Refining a nanobody against an antibiotic biosynthesis monooxygenase

Our target is an antibiotic biosynthesis monooxygenase from Thermodesulfobacteriota: MGKIAVVATMIAKPGKEDALKQELLGLIEPSRADEGCLKYHLHQDQADPTVFVFYENWESKELLDAHLAQPHLKAFGEKAGELLAEPFGVRILDILA

Our starting nanobody, numbered sequentially along the chain: QVQLQESGGGLVQAGGSLRLSCAASGNTDNINYMGWYRQAPGKERELVAGIQLGIITRYADSVKGRFTISRDNAKNTVYLQMNSLKPEDTAVYYCAVILYYEPGRGYEYDYWGQGTQVTVSS

Modelled complex:
Amino acid sequence: MGKIAVVATMIAKPGKEDALKQELLGLIEPSRADEGCLKYHLHQDQADPTVFVFYENWESKELLDAHLAQPHLKAFGEKAGELLAEPFGVRILDILA
Amino acid sequence: QVQLQESGGGLVQAGGSLRLSCAASGNTDNINYMGWYRQAPGKERELVAGIQLGIITRYADSVKGRFTISRDNAKNTVYLQMNSLKPEDTAVYYCAVILYYEPGRGYEYDYWGQGTQVTVSS
């Protein structure tokens, strides 16, 4: 399995934007240290502060799956449900260019 | 074309525990989010717990600290461990799934199970 891209979109509950942002920022250094992480960038929508987007690249789907099982992701997952307005969107993508 | 089958309900005394299971079958490759809802007589169906990708969990305030949702990805099964049960937890418990999720959609469930009765006696 080859390198992949991931786009993940998270929408905070109204009034929880800053709390969600801090939790997502807390994922950056641990996630970049996970084996196979090639890029891990967090963005906030300029027009809608509740919307956050990750752009990620991973060496393989297997290494992405290992990342999702790490303690820092599980800890985030236990907190995130109260902060998110809806389920987060995830697209796992082939890199064409 | 997902079928959901709940099990594990029953009668239990207050303070007791139950473990509910929801097994998904059919075209399960695309299940994004699974949730437990409950409906007591004369009340509207309400969220109990939800789980996305085996990672992100969400709980109703009334069950936090007492209930735990988990998912066995290999079996396409979600579990609800219910501890410290109260008479107020008496309801029919339903499993529900969202297959594909697009941002802005909210919690629009694609499939629901038939329900399993949980009765907590004082």
């Amino acid at each position: 399995m080859g390198k992949i891209a991931v786009v993940a979109t998270m929408i905070a509950k109204p009034g929880k934007e800053d709390a969600l942002k801090q939790e997502l920022l807390g994922l950056i250094e641990p996630s970049r240290a996970d084996e196979g992480c090639l890029k891990y960038h967090l963005h906030q929508d300029q027009a809608d502060p509740t919307v956050f987007v990750f752009y990620e690249n991973w060496e393989s789907k297997e290494l992405l799956d290992a990342h999702l099982a790490q303690p820092h992701l599980k800890a985030f997952g236990e907190k995130a449900g109260e902060l998110l307005a809806e389920p987060f969107g995830v697209r796992i993508l082939d890199i064409l260019a | 074309q997902v079928q959901l089958q709940e099990s594990g309900g029953g009668l239990v005394q207050a303070g007791g525990s139950l473990r509910l299971s929801c097994a998904a079958s059919g075209n399960t490759d695309n299940i994004n989010y699974m949730g437990w809802y409950r409906q007591a007589p004369g009340k509207e169906r309400e969220l109990v717990a939800g789980i996305q990708l085996g990672i992100i969990t969400r709980y109703a305030d009334s069950v936090k600290g007492r209930f735990t949702i988990s998912r066995d990805n290999a079996k396409n099964t979600v579990y609800l461990q219910m501890n410290s049960l109260k008479p107020e937890d008496t309801a029919v418990y339903y499993c529900a799934v969202i297959l594909y999720y697009e941002p802005g959609r909210g919690y629009e469930y694609d499939y629901w199970g038939q329900g399993t009765q949980v009765t907590v006696s004082s």

Every structure and every effect on binding here comes from computational prediction, and none has been measured.

We begin with I56Y and T57S in CDR2. If both swaps were made, binding would probably improve. The binder's Ile56 rests on the target's Ala80 and Phe88, and the larger tyrosine adds Gly81 and Pro87. At binder position 57, backbone hydrogen bonds to the target's Gly77 and Gly81 disappear. The ring's wider coverage may outweigh that loss, though we cannot separate the swaps. Both enter the baseline, our best design so far.

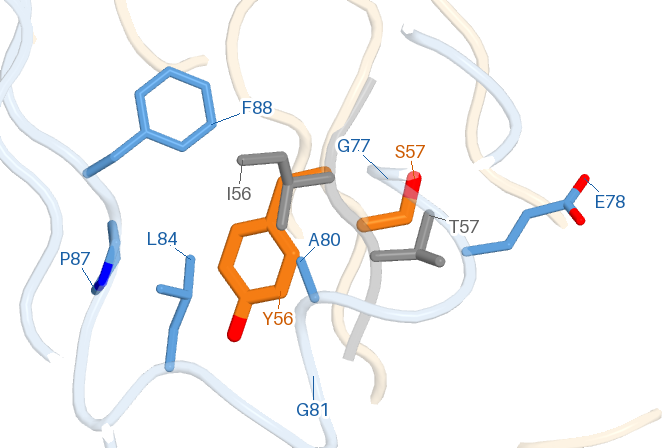
I56Y and T57S near target Gly77, Ala80, Gly81, Pro87 and Phe88, with old side chains gray, new ones orange and target residues blue. Dashes in these pictures mark polar contacts in a single prediction; the text follows the consensus of the predictions, so the two can differ.

Next we evaluate Y101F in CDR3, and the binder is predicted to bind about as strongly as the baseline. Removing the hydroxyl costs a hydrogen bond to the target's Glu86, but the ring lies against both Glu86 and Pro87. That bond seems dispensable. The baseline keeps its tyrosine.

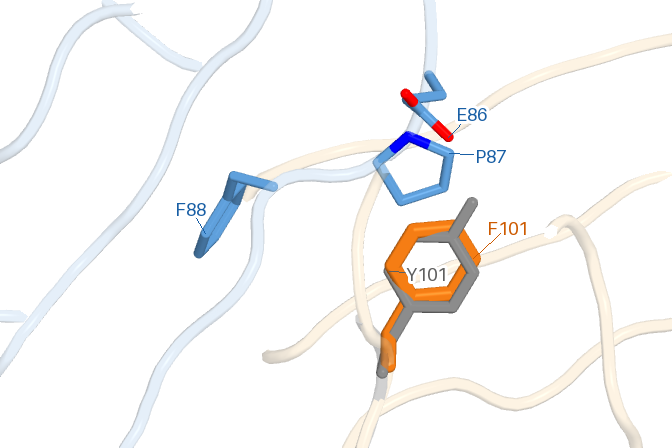
Y101F beside target Glu86, Pro87 and Phe88.

With D29F in CDR1 and Y107D in CDR3, predicted binding holds. Neither side chain at binder position 29 has a lasting contact. Position 107 lets go of the target's Pro87, while the binder's Arg58 picks it up, perhaps compensating. Neither swap is kept.

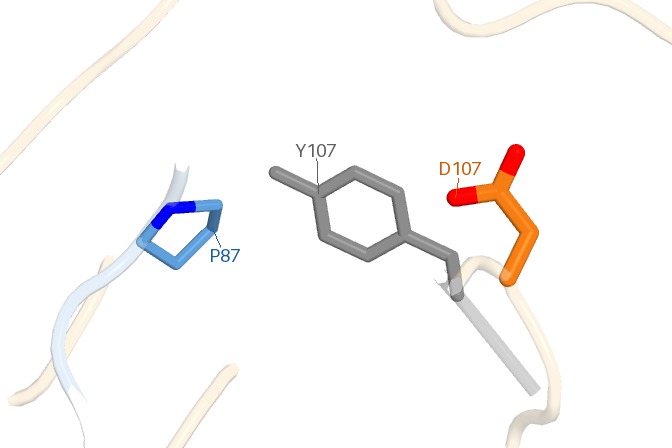
Y107D near target Pro87.

Introduced into the baseline, Y56Q and G104S produce a predicted loss in binding. The binder's Tyr56 had covered a largely nonpolar patch, and its Gly104, in CDR3, had made a backbone hydrogen bond to the target's Glu86. The variant cannot be placed reliably on the target, so we have no new contacts to explain the loss.

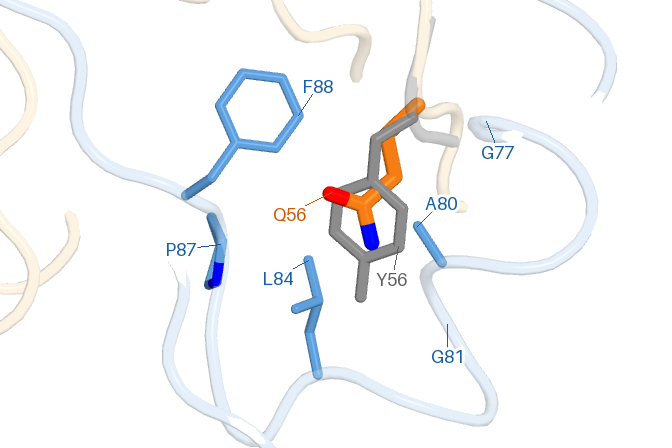
Y56Q with target Ala80, Gly81, Pro87 and Phe88.

The CDR2 swap I55L gives a design that matches the baseline in predicted binding. Leucine meets the same target residues as isoleucine: Leu68, Leu73 and Phe88. This greasy patch apparently accepts either shape, and we stay with isoleucine.

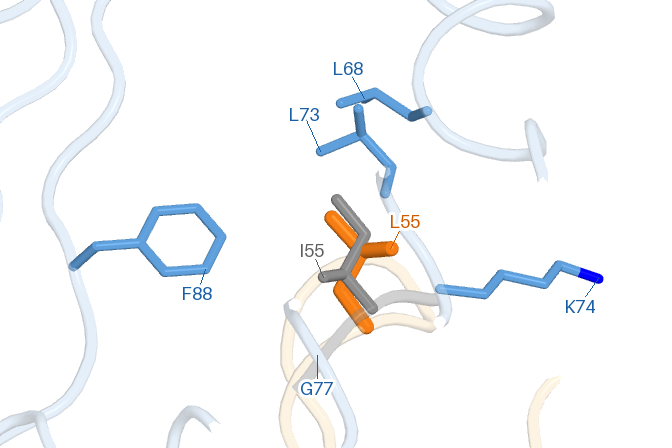
I55L against target Leu68, Leu73 and Phe88.

If we made Y56S and Y107H, binding would probably suffer. The binder's small Ser56 reaches only the target's Gly77, giving up all the surface the tyrosine covered, and its His107 leaves Pro87. Since losing the latter contact was tolerated earlier, position 56 is the likelier cause. We discard both.

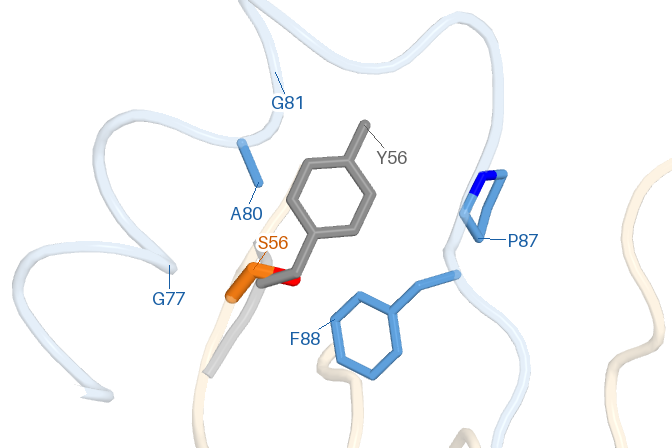
Y56S near target Gly77, Ala80, Gly81, Pro87 and Phe88.

Now we test Q52I in CDR2, and the model expects weaker binding than the baseline's. The binder's glutamine hydrogen-bonds to the backbone of the target's Phe88. Isoleucine lies against Pro87 and Phe88 but cannot make that bond, and the neighbouring binder residue, Leu53, shifts from Phe88 to Leu68. A branched, nonpolar side chain may fit awkwardly here, so it is dropped.

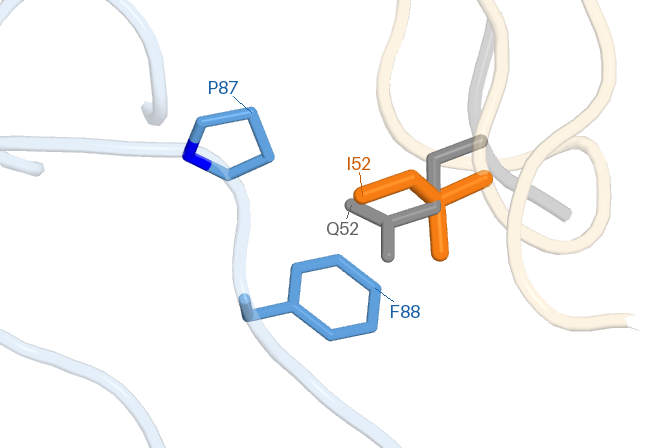
Q52I beside target Pro87 and Phe88.

With Q52S and L53F, predicted binding improves. The binder's Ser52 also lacks the bond to the target's Phe88, so that bond cannot be essential. Its Phe53 keeps leucine's contacts with the target's Phe88 and Val90 and adds Leu68. Elsewhere, the binder's Asn32 hydrogen-bonds to the Val90 backbone, and its Ile55 reaches the target's Phe76. Perhaps the small serine makes room for the ring. The pair joins the baseline.

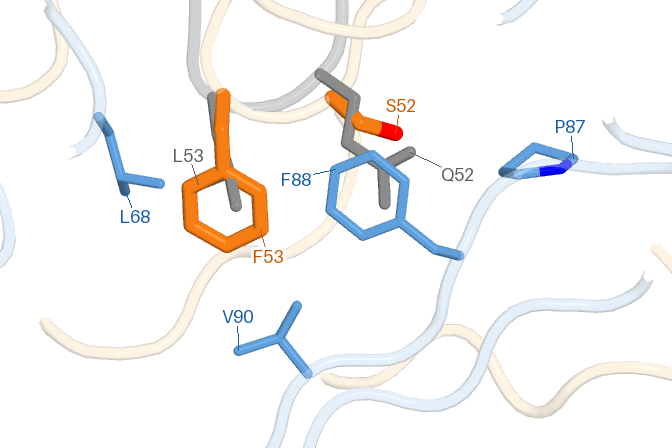
Q52S and L53F among target Leu68, Pro87, Phe88 and Val90.

Put into this baseline, the CDR3 swaps Y100F and Y101S cause a large predicted loss in binding. The binder's Tyr100 lies along the target strand of Gly89, Val90 and Arg91, whereas phenylalanine retains only Arg91. The binder's Ser101 still touches the target's Pro87 but loses Glu86. Both positions cover less surface, and a new salt bridge from binder Glu102 to target Arg91 evidently cannot make up for it. We keep neither swap.

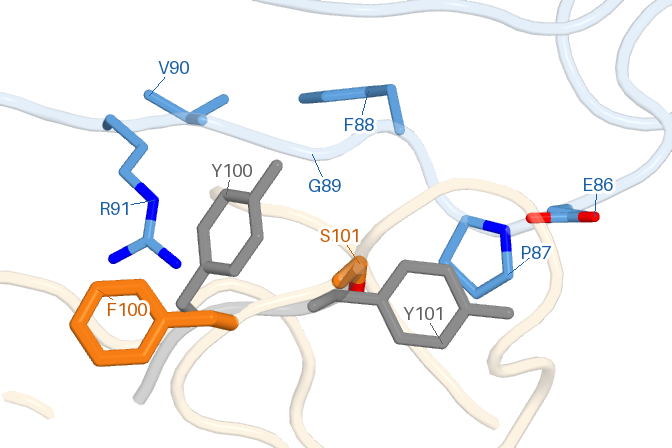
Y100F and Y101S along target Glu86 through Arg91.

With N32R in CDR1, the design falls far below the baseline in predicted binding. The binder's asparagine sat against the target's Val90 and hydrogen-bonded to its backbone. With arginine, no reliable arrangement of the complex emerges. A long, charged side chain may not fit so close to the strand, but that is a guess. Asparagine stays.

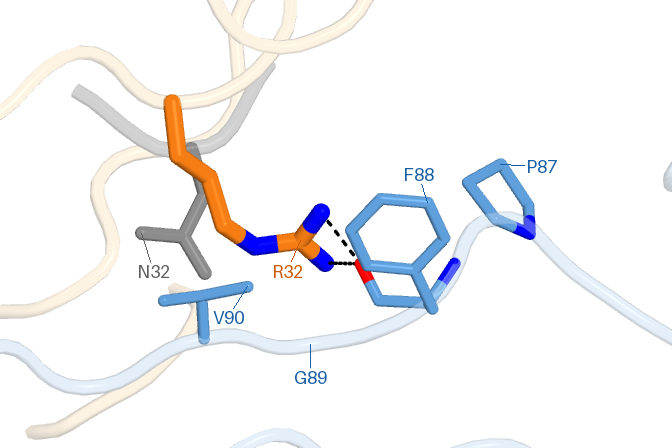
N32R near target Phe88, Gly89 and Val90.

If Y100S were made alone, binding would probably be badly compromised. Serine holds none of the binder tyrosine's contacts with the target's Gly89, Val90 and Arg91. The salt bridge from binder Glu102 to target Arg91 appears again, and again offers no rescue. This round isolates position 100 and suggests that its large side chain is an anchor, so we retain it.

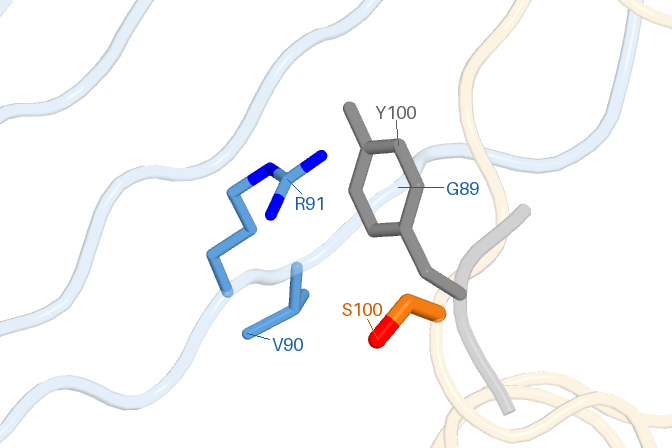
Y100S beside target Gly89, Val90 and Arg91.

We evaluate Y101F again, on the current baseline, and this binder is predicted to bind more strongly. As before, the ring stays on the target's Glu86 and Pro87 without the hydrogen bond. This time the binder's Asn30, in CDR1, gains a hydrogen bond to the target's Val90 backbone. The changes at binder positions 52 and 53 may have altered how the loops settle, which would make a neutral swap worth retesting. Phe101 is carried forward.

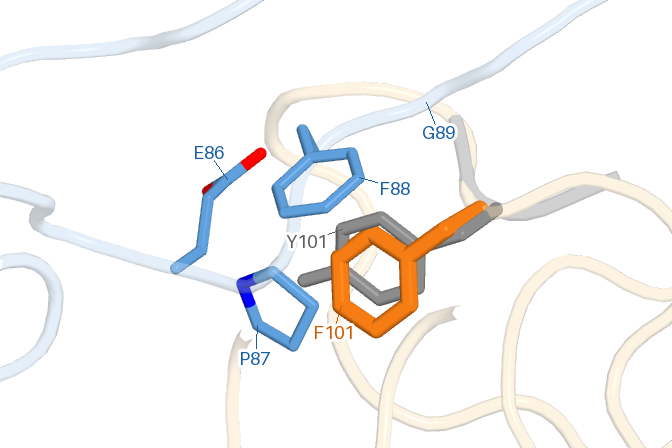
Y101F with target Glu86, Pro87, Phe88 and Gly89.

With F53L and F101W, predicted binding worsens sharply. The binder's Leu53 loses the target's Leu68. Its Trp101 actually touches more, spanning the target's Glu86 through Gly89 and hydrogen-bonding to Glu86 and the Pro87 backbone. Meanwhile, the binder's Asn30 moves its bond from target Val90 to Ile92. The bulky indole may shift the fit, but the contacts do not settle which swap is responsible. Both are set aside.

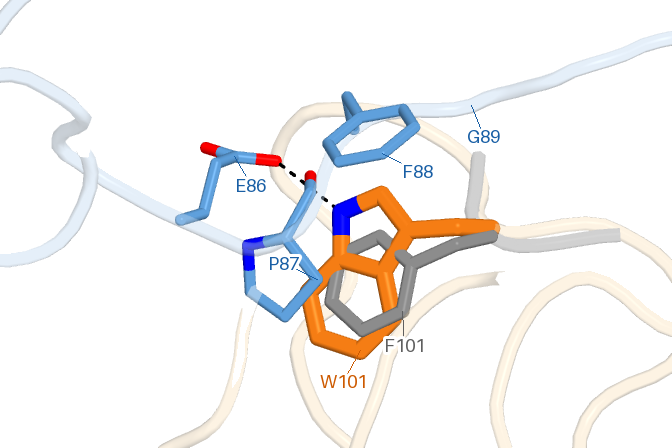
F101W against target Glu86, Pro87, Phe88 and Gly89.

Added to the baseline, N30S and Y56E bring a predicted loss in binding. The binder's Ser30 still touches the target's Ile92 but loses the bond to Val90. Its Tyr56 had covered the target's Ala80, Leu84, Pro87 and Phe88, and glutamate keeps only Ala80. A charge probably suits this nonpolar surface poorly, though either swap could contribute. The baseline stands.

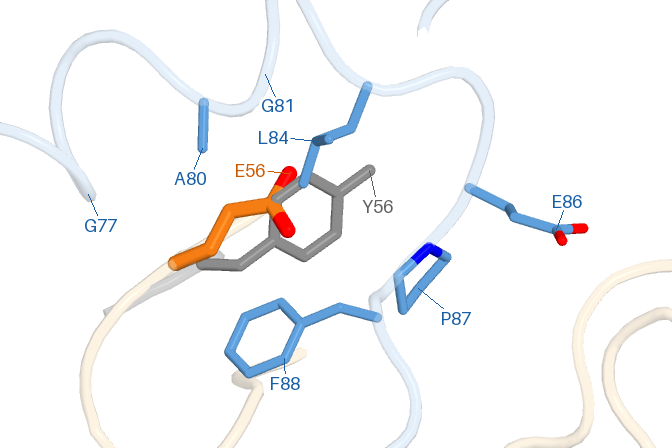
Y56E near target Ala80, Leu84, Pro87 and Phe88.

The pair I55E and Y56M greatly underperforms the baseline in predicted binding. The binder's Glu55 abandons the target's Leu68, Leu73 and Phe88 for a salt bridge with Lys74. Its Met56 retains much of the tyrosine's patch but also loses Phe88. An exposed ion pair is probably a poor trade for buried hydrophobic surface, and we take neither swap.

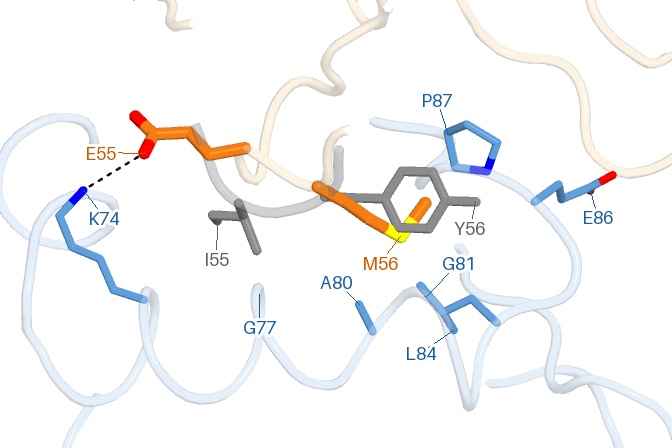
I55E and Y56M near target Lys74, Ala80, Leu84 and Pro87.

If R58E were made in CDR2, binding would probably be improved. The binder's arginine has no lasting contact in this baseline, and glutamate only grazes the target's Pro87. The contacts do not explain the gain, although reversing a charge could act at a distance. Glu58 joins the baseline.

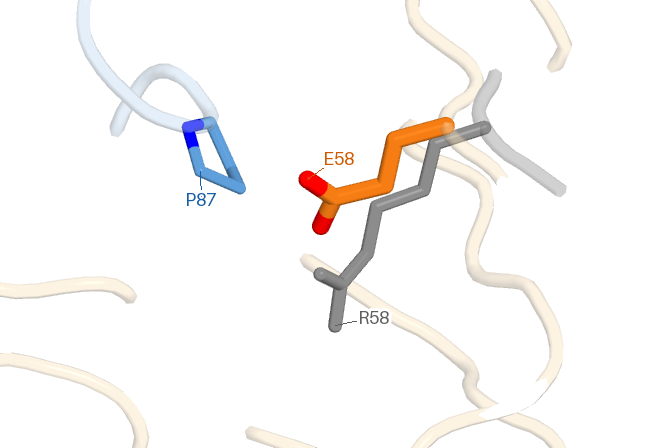
R58E near target Pro87.

We then evaluate Y56D with P103A in CDR3, and predicted binding is weaker than the baseline's. The binder's Asp56 keeps the target's Ala80 and Phe88 but loses Leu84 and Pro87. Its Ala103 holds the target's Ile11 but loses Thr9, which proline had touched. Both swaps shrink the contact surface, a plausible reason for the decline, and neither is kept.

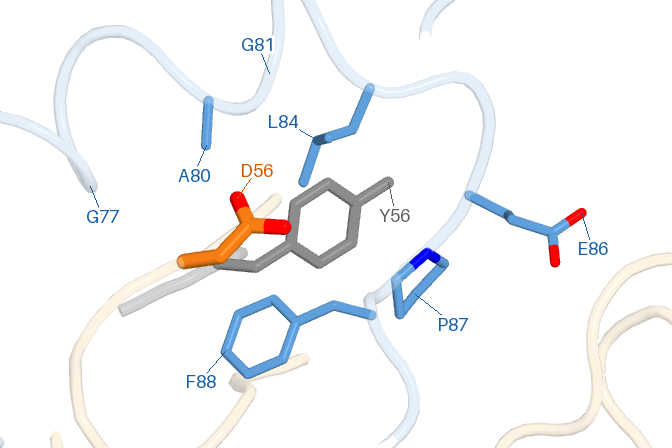
Y56D near target Ala80, Leu84, Pro87 and Phe88.

Our best design therefore carries Q52S, L53F, I56Y, T57S, R58E and Y101F. It has a confidently modelled interface and is predicted to bind far better than the start: QVQLQESGGGLVQAGGSLRLSCAASGNTDNINYMGWYRQAPGKERELVAGISFGIYSEYADSVKGRFTISRDNAKNTVYLQMNSLKPEDTAVYYCAVILYFEPGRGYEYDYWGQGTQVTVSS

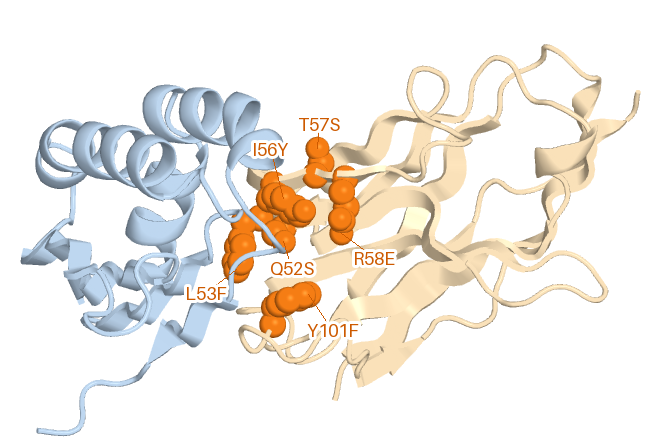
The final complex, with the target pale blue, the binder pale orange and side chains that differ from the start as orange spheres.

So what does this target want? The predictions favor hydrophobic coverage of its Pro87, Phe88 and Val90 and the neighbouring helices. In the binder's CDR2, that means a small serine at 52 paired with phenylalanine at 53, isoleucine or leucine at 55, and tyrosine at 56. Every design that replaced Tyr56 fared worse, though each carried a second swap.

Along the target's strand, the predictions favor binder asparagines at 30 and 32 for backbone hydrogen bonds, tyrosine at 100, and phenylalanine at 101. They also prefer glutamate to arginine at 58, for unclear reasons. They argue against isoleucine at 52, arginine at 32, a small side chain at 100, and charged or small polar residues on the hydrophobic patches at 55 and 56, even when a salt bridge comes in exchange.